# Minibinder edits against the Streptomyces MmyB-like transcription regulator ligand binding domain-containing protein

Target sequence: MSAAAGDILAQLDPFPAAVLSRRHDILGYNRAFNAMAGDLDAIDPAKRNQIWLFFVNPYWRRRLFRDRRETVHHLVGSLRASMAAHLDDPAWTTFVDQLLAVSDEFAELWRRHDVVDQVPPARDFLSPAGDLRLTSTKFALEESEATWMVVFSPRDGDTRRRLEELVTRGAKQLKAV

Starting binder: MRYEFPGVYIYVEADLKSLKFFKRDLEELMKDKDSPILEELLEILGMAIEELEEEERRRRRRRR

Here is the predicted structure of the unmutated complex.
């Protein structure tokens, strides 16, 4: 992740923001994103992967998104689309094999080959500070490899206030089960 | 201080409506902060919005 991308992330606080690899590894994030995500700082960097966390991590599996099923359906479709350029890369095939081994839900979604919707709904998150009503925006970045920056902007004043509270208090650490 | 793009290029893949909303949200955020970095991002968003609007105009001309 470039210094420029890191500076953008920092300045976006308290709008949660992260930089993702095309495999959905979480390469960088700001304070608001860490707090919303249940303390990524406490998670082993090698396991900071958006898809992995949704299928394996208890907080991401049960609490992070109100509409989790739609979210993971979209993410699996995104991974399949990105994998088309990486079919000969063992890092990608091993990652998928690991997900298939640990999650029947992932395996079911992966086998479906569904077309991914382009119109994401308003994103409702369950946070320690209360519900967050957010809109996501995604940008492609070109650094040493292709990445995305995702930004979540608050849809109302209560959400903006709760985001500021999360940044001030810090995230509660999400323990591995 | 101004930021250049020597180590990162930003390509906007979001639809026009989403970009316009995000630009508005970012402008609201900037009422409370003085950030040359976010000013650069706003400029990029403006350029991206204009490009998408021009592409839409080109498609309409081709369909005539």
């Amino acid at each position: 992740m470039s210094a420029a991308a890191g500076d953008i992330l920092a300045q976006l606080d308290p709008f949660p923001a992260a930089v993702l690899s095309r495999r959905h590894d979480i390469l960088g994030y700001n304070r608001a994103f860490n707090a919303m995500a249940g303390d990524l700082d406490a998670i082993d960097p090698a396991k900071r992967n958006q898809i992995w966390l949704f299928f394996v991590n208890p907080y991401w599996r049960r609490r992070l998104f109100r509409d989790r099923r739609e979210t993971v359906h979209h993410l699996v479709g995104s991974l399949r689309a990105s994998m088309a350029a990486h079919l000969d890369d063992p890092a990608w095939t091993t990652f998928v094999d690991q997900l298939l081994a640990v999650s029947d839900e992932f395996a079911e979604l992966w086998r479906r080959h569904d077309v991914v919707d382009q119109v994401p709904p308003a994103r409702d998150f369950l946070s320690p500070a209360g519900d967050l009503r957010l809109t996501s925006t995604k940008f492609a970045l070109e650094e040493s490899e292709a990445t995305w920056m995702v930004v979540f902007s608050p849809r109302d004043g209560d959400t903006r206030r709760r985001l500021e509270e999360l940044v001030t208090r810090g995230a509660k650490q999400l323990k591995a089960v | 201080m101004r930021y250049e793009f020597p180590g990162v290029y930003i390509y906007v893949e979001a639809d026009l409506k989403s970009l316009k909303f995000f630009k508005r949200d970012l402008e609201e955020l900037m009422k409370d902060k003085d950030s040359p970095i976010l000013e650069e991002l706003l400029e990029i968003l403006g350029m991206a919005i204009e490009e998408l609007e021009e592409e839409e105009r080109r498609r309409r001309r081709r369909r005539r």

All structures and binding changes were predicted computationally, and none was measured in the laboratory.

## L29M+K33E

In the L29M+K33E candidate, the predicted interaction was greatly weakened relative to the starting binder, which remained the template. Binder L29, in helix 1, had rested against target L12 and F15, while loop residue K33 had hydrogen-bonded to the backbone of target Q11 and D13. Methionine only grazed this region, and glutamate, whose side chain cannot donate such bonds, found no stable partner. Either loss could explain the drop.

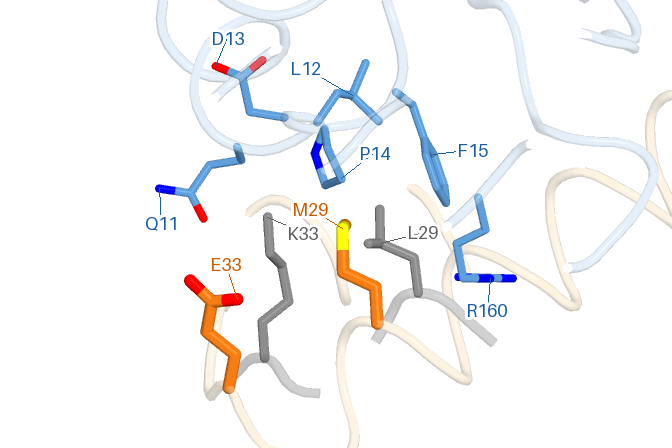
L29M+K33E near target Q11, L12, D13 and F15, with old side chains gray, new ones orange and target residues blue. Each close-up shows one of several predicted models, with close polar atoms joined by dashes; the description keeps to bonds found in a majority of the models.

## V8S+L38Y

The V8S+L38Y pair ranked far below the template in predicted binding. Binder V8, in strand 2, had contacted target L141 and E143, and L38, in helix 2, had contacted target Q11 and L12. The candidate could not be placed reliably, so lost hydrophobic contact and crowding by tyrosine were only possible explanations.

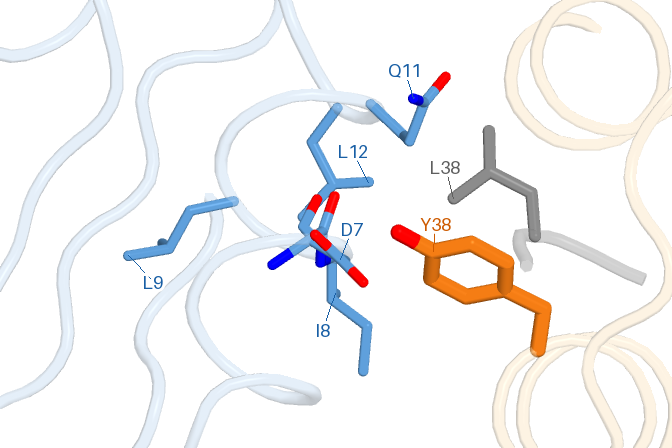
L38Y near target I8, Q11 and L12.

## Y9W+D32E

According to the model, Y9W+D32E probably left recognition of the target intact, and the template was retained. Binder position 9, in strand 2, paired with target E142 through the backbone, which plausibly made the ring exchange tolerable. In helix 1, binder E32 gained a salt bridge with target R160 but approached the like charge of target E164, and these effects may have cancelled.

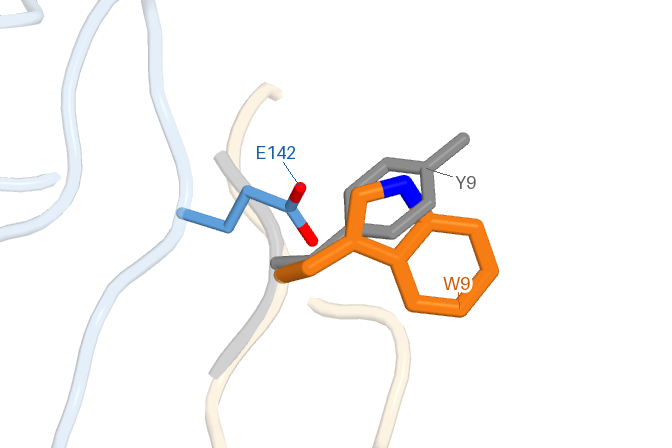
Y9W beside target E142.

## Y9W+D25G

With Y9W+D25G included, the binder was expected to outbind the template, and it became the new one. Binder W9 kept the backbone bond to target E142. In helix 1, glycine gave up the aspartate's hydrogen bond to target S153 and most of its contact with target F15. However, binder S18, L19 and F21 gained contacts with target T137, F139 and T135, respectively. Removing a side chain may have let the helix settle closer, although neither edit was tested alone.

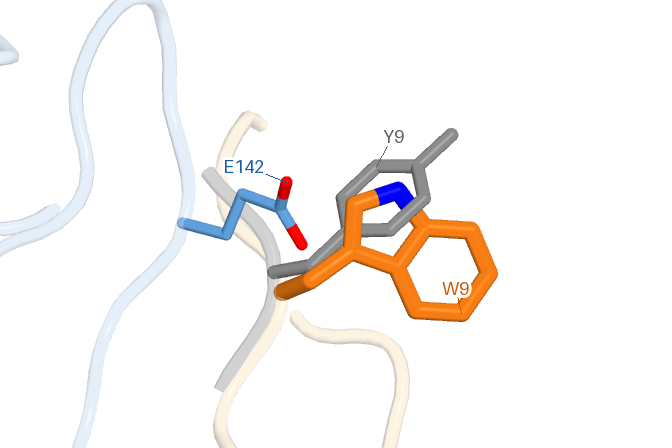
Y9W with target E142.

## S18Q+L38H

Introduced into the template, S18Q+L38H loosened predicted binding. Binder Q18, in helix 1, kept the backbone hydrogen bond to target T137 and added a bond to the backbone of target S136. Binder H38 bonded to the backbone of target Q11 but lost the leucine's contact with target L12. Binder L19 also left target F139, and K33 lost its bond to target Q11. The new polar contacts apparently did not repay these losses.

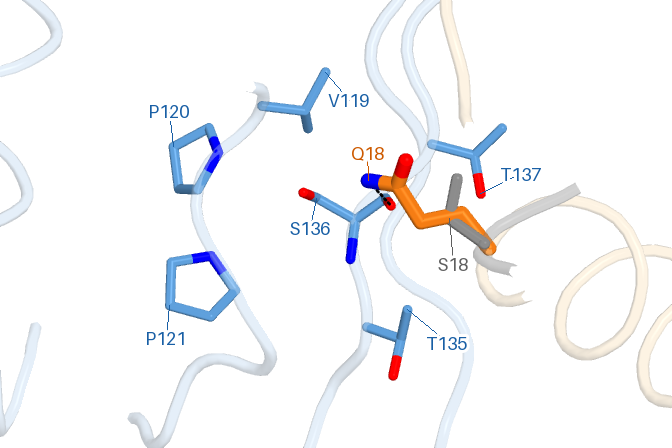
S18Q near target T135, S136 and T137.

## I37G

In the I37G candidate, the modelled interaction was weakened. Binder I37, in helix 2, had covered target D7, I8 and Q11, whereas glycine only brushed the last of these. Binder V8 and L19 also lost contact with target A4 and F139, respectively. Glycine probably cost both buried surface and helix stability.

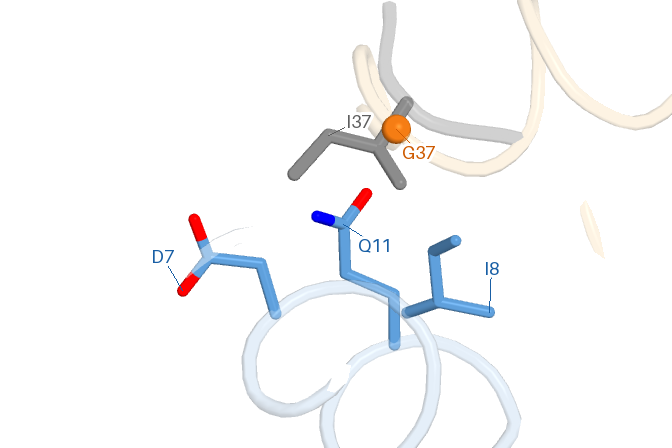
I37G beside target D7, I8 and Q11.

## G7E+F22R

The G7E+F22R pair fell far short of the template in predicted binding and yielded no dependable bound arrangement. Binder G7, in a loop, had been peripheral, but F22, in helix 1, had sat among target L12, T137, F139 and V151. A charge would be expected to suit that largely nonpolar patch poorly, although the loss of a flexible loop glycine may also have mattered.

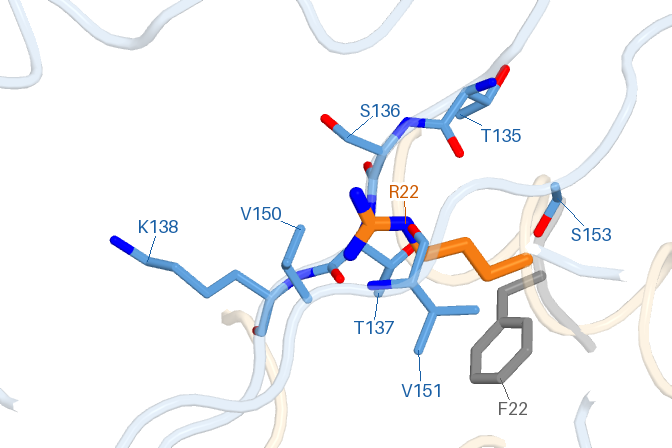
F22R overlaid on the earlier design's pose, near target T137, V151 and S153.

## F22W+L38W

The model indicated that F22W+L38W probably impaired recognition severely. The original binder residues had both contacted target L12, and both replacements were hydrophobic but larger. Overfilling of this region was plausible, but the placement was too uncertain to show it.

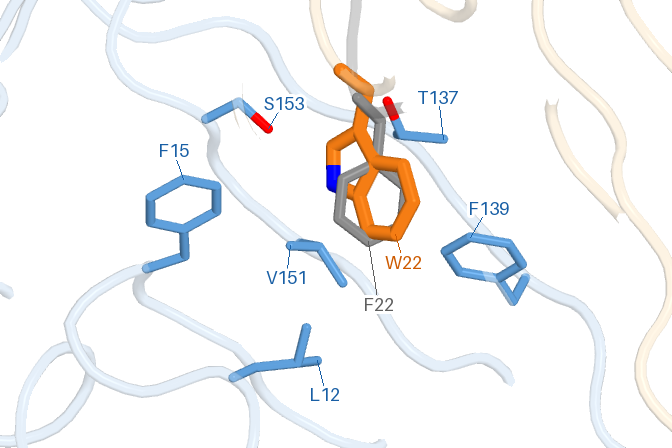
F22W among target L12, F15, F139 and V151.

## F22H+S35M

With F22H+S35M present, the binder was predicted to underperform the template by a wide margin. Binder H22 only skimmed target T137, V151 and S153, and no longer reached target L12 or F139. In the loop between the helices, M35 replaced the serine's hydrogen bond to target Q11 with simple packing. Binder S18 and L19 also lost contacts, suggesting that helix 1 was less well seated.

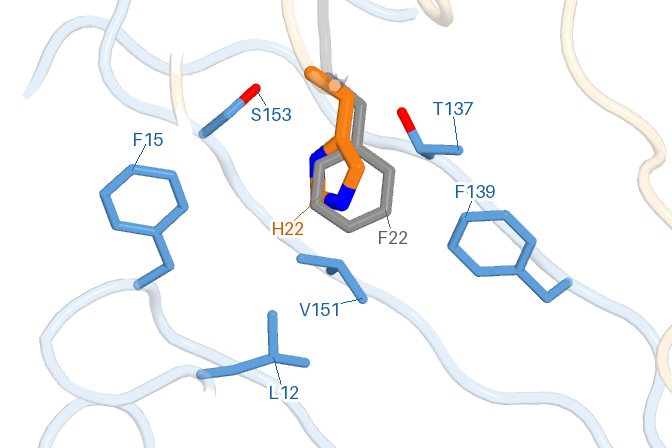
F22H among target L12, T137, F139 and V151.

## F21H+F22E

Built into the template, F21H+F22E loosened computed binding. Binder H21 kept most of the phenylalanine's neighbors but lost target P154. Binder E22 hydrogen-bonded to target T137 and S153 while giving up target L12 and F139. Satisfying the polar rim of the patch did not appear to compensate for leaving its hydrophobic part.

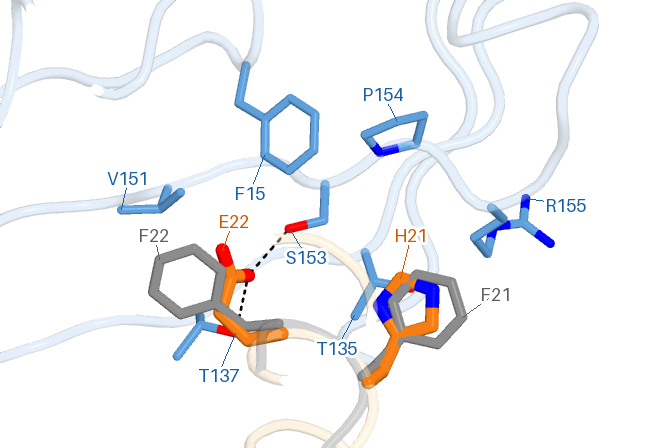
F21H+F22E near target T135, T137, S153 and R155.

## F21N

In the F21N candidate, the predicted interaction was strengthened, and the edit entered the template. Binder F21 had lain across target T135, S153, P154 and R155. Asparagine hydrogen-bonded to target T135 and S153, and neighboring binder F22 gained contact with target F15. A small amide probably suited this hydroxyl-bearing surface better than an aromatic ring did.

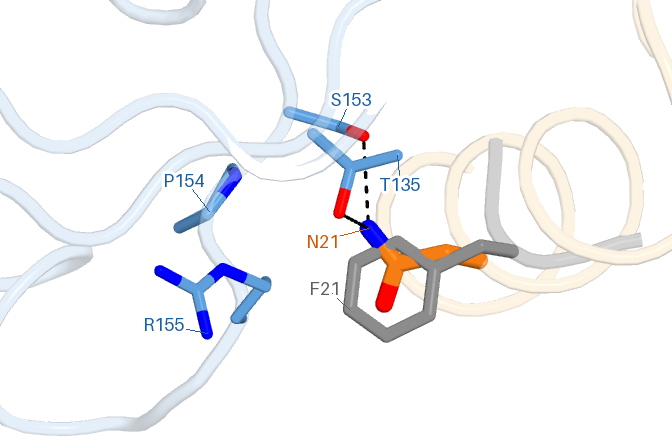
F21N beside target T135, S153, P154 and R155.

## F5L+P6A

The F5L+P6A pair outperformed the template in predicted binding and was carried forward. Binder L5, in strand 1, maintained contact with target I8. Loop residue A6 now rested on that isoleucine too, whereas proline had only grazed target A4. Farther away, binder E13 gained a salt bridge with target K138, and N21 bonded to the backbone of target P154. The turn may have fitted better, but the two contributions were not separated.

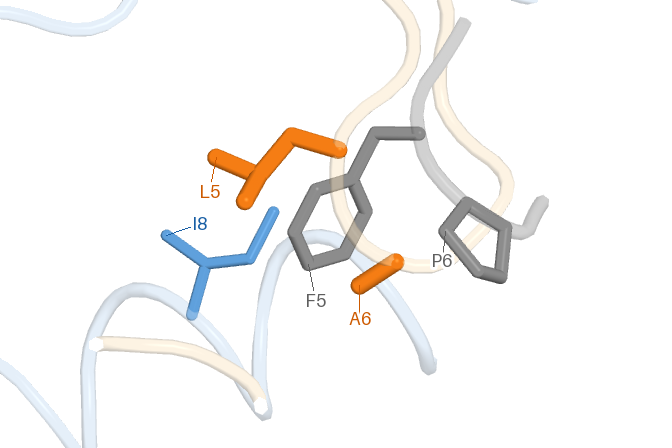
F5L+P6A beside target I8.

## S18D

According to the model, S18D probably impaired recognition. The backbone hydrogen bond from binder position 18 to target T137 disappeared, leaving aspartate with only glancing contacts. Binder E13 also lost its salt bridge with target K138 and its hydrogen bond to target W148. A carboxylate may have been costly to bring against this uncharged stretch.

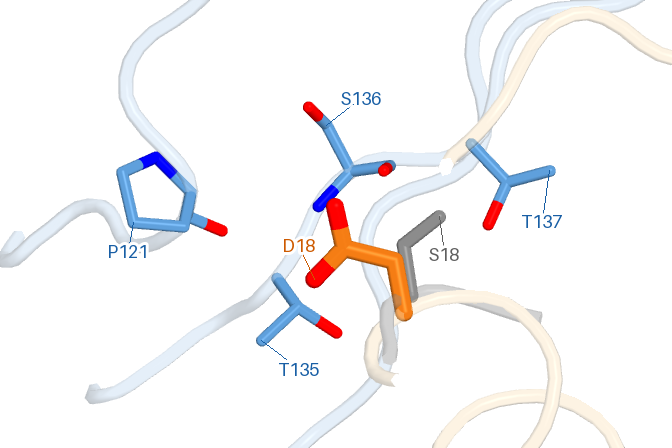
S18D near target P121, T135, S136 and T137.

## Y11R

With Y11R included, the binder was expected to track the template closely, and the edit was not adopted. Binder position 11, in strand 2, kept its backbone pairing with target A140. Arginine traded the tyrosine's packing against target A140 and E142 for a salt bridge with the latter, apparently an even exchange.

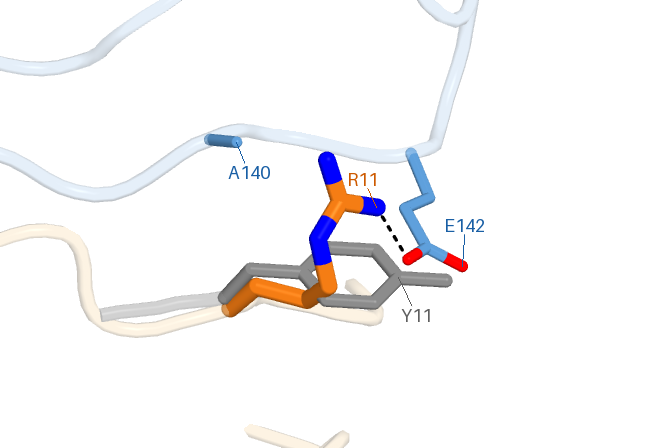
Y11R beside target A140 and E142.

## L5Y+S35K

Placed in the template, L5Y+S35K sharply loosened predicted binding. Binder Y5 still met target I8, and K35 bonded to the backbone of target Q11, the residue serine had engaged. These local contacts did not explain so large a drop. Elsewhere, binder R2 lost its salt bridge with target E142, and A6 and V8 left target I8 and A4, respectively, suggesting that the hairpin had shifted.

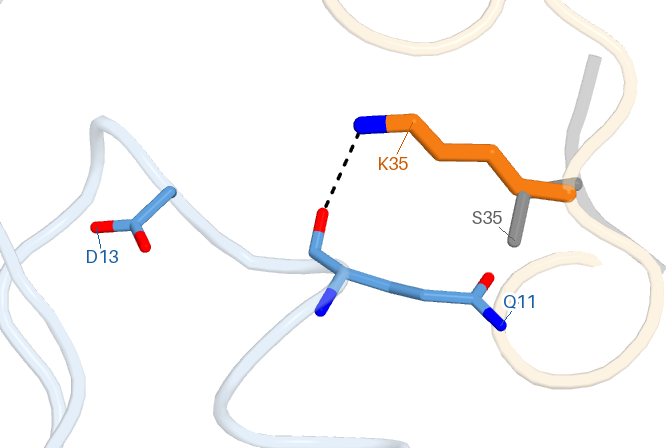
S35K near target Q11 and D13.

## I10L+I37V

In the I10L+I37V candidate, the computed interaction was preserved, and the template stayed unchanged. Binder L10, in strand 2, contacted target F139 and L141 as isoleucine had. Binder V37 lost target D7 but retained target I8 and Q11. Set beside the glycine result, this suggested that a modest aliphatic side chain sufficed at position 37.

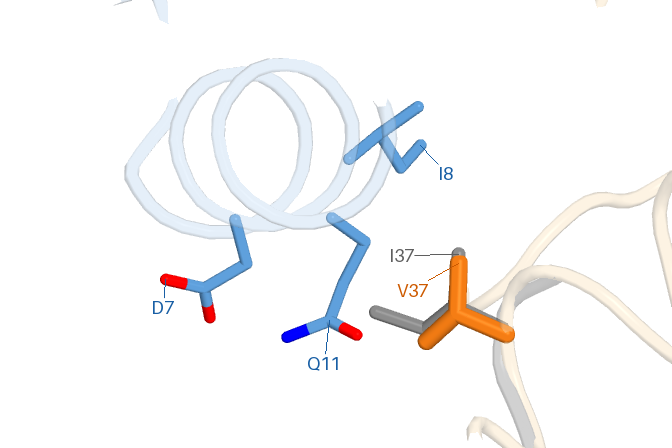
I37V beside target D7, I8 and Q11.

## Y11Q+K33L

The Y11Q+K33L pair roughly matched the template in predicted binding and was not carried forward. Binder Q11 lost the tyrosine's packing but kept the backbone bond to target A140, again implying that the main chain mattered most there. Binder L33 gave up the lysine's hydrogen bonds to target Q11 and D13 without evident cost. The earlier L29M+K33E drop was therefore unlikely to reflect the loss of those bonds alone.

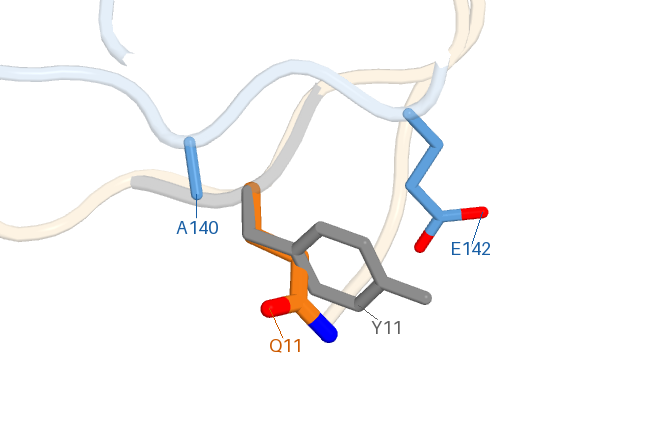
Y11Q beside target A140 and E142.

## L5A+F22N

The model indicated that L5A+F22N probably caused a large loss of recognition. Binder A5 scarcely reached target I8. Binder N22 hydrogen-bonded to target T137 but abandoned target L12, F15, F139, V151 and S153, and binder E13 lost its salt bridge with target K138. Both edits removed hydrophobic contact, the likely cause of the drop.

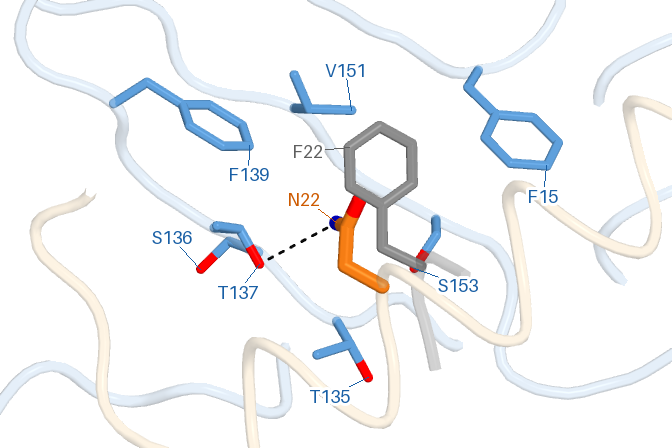
F22N among target F15, T137, F139 and V151.

## Y9W+D25G+F21N+F5L+P6A

The best design carried these five edits and ranked far above the starting binder in predicted binding, with a confidently modelled interface.

Final binder: MRYELAGVWIYVEADLKSLKNFKRGLEELMKDKDSPILEELLEILGMAIEELEEEERRRRRRRR

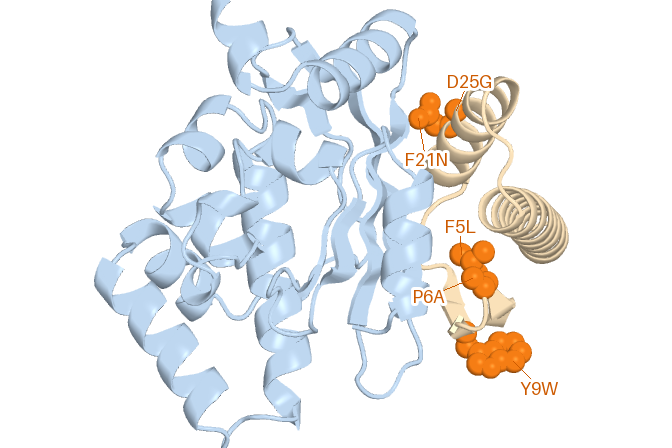
The whole final complex, with the target pale blue, the binder pale orange and side chains that differ from the start as orange spheres.

The predictions favored a binder that paired its backbone at positions 9, 11 and 13 with target E142, A140 and K138. Side chains at 9 and 11 tolerated the substitutions tried, while aliphatic residues at 8, 10 and 12 covered target L141 and F139. Binder R2 and E13 added salt bridges with target E142 and K138.

On helix 1, the favored arrangement was phenylalanine at 22, filling the patch around target L12, F15, F139 and V151, flanked by small residues: serine at 18, a hydrogen-bonding asparagine at 21 and glycine at 25. Target I8 was best served by leucine at binder position 5, alanine at 6 and isoleucine or valine at 37. Binder L29, S35 and L38 completed the contact around target Q11, L12 and F15.

The predictions argued directly against aspartate at binder position 18 and glycine at 37. Every candidate that replaced binder F22, S35 or L38 also fared worse. Although those edits always came in pairs, the pattern counseled against polar, charged or oversized residues at 22 and 38, and against long side chains at 35.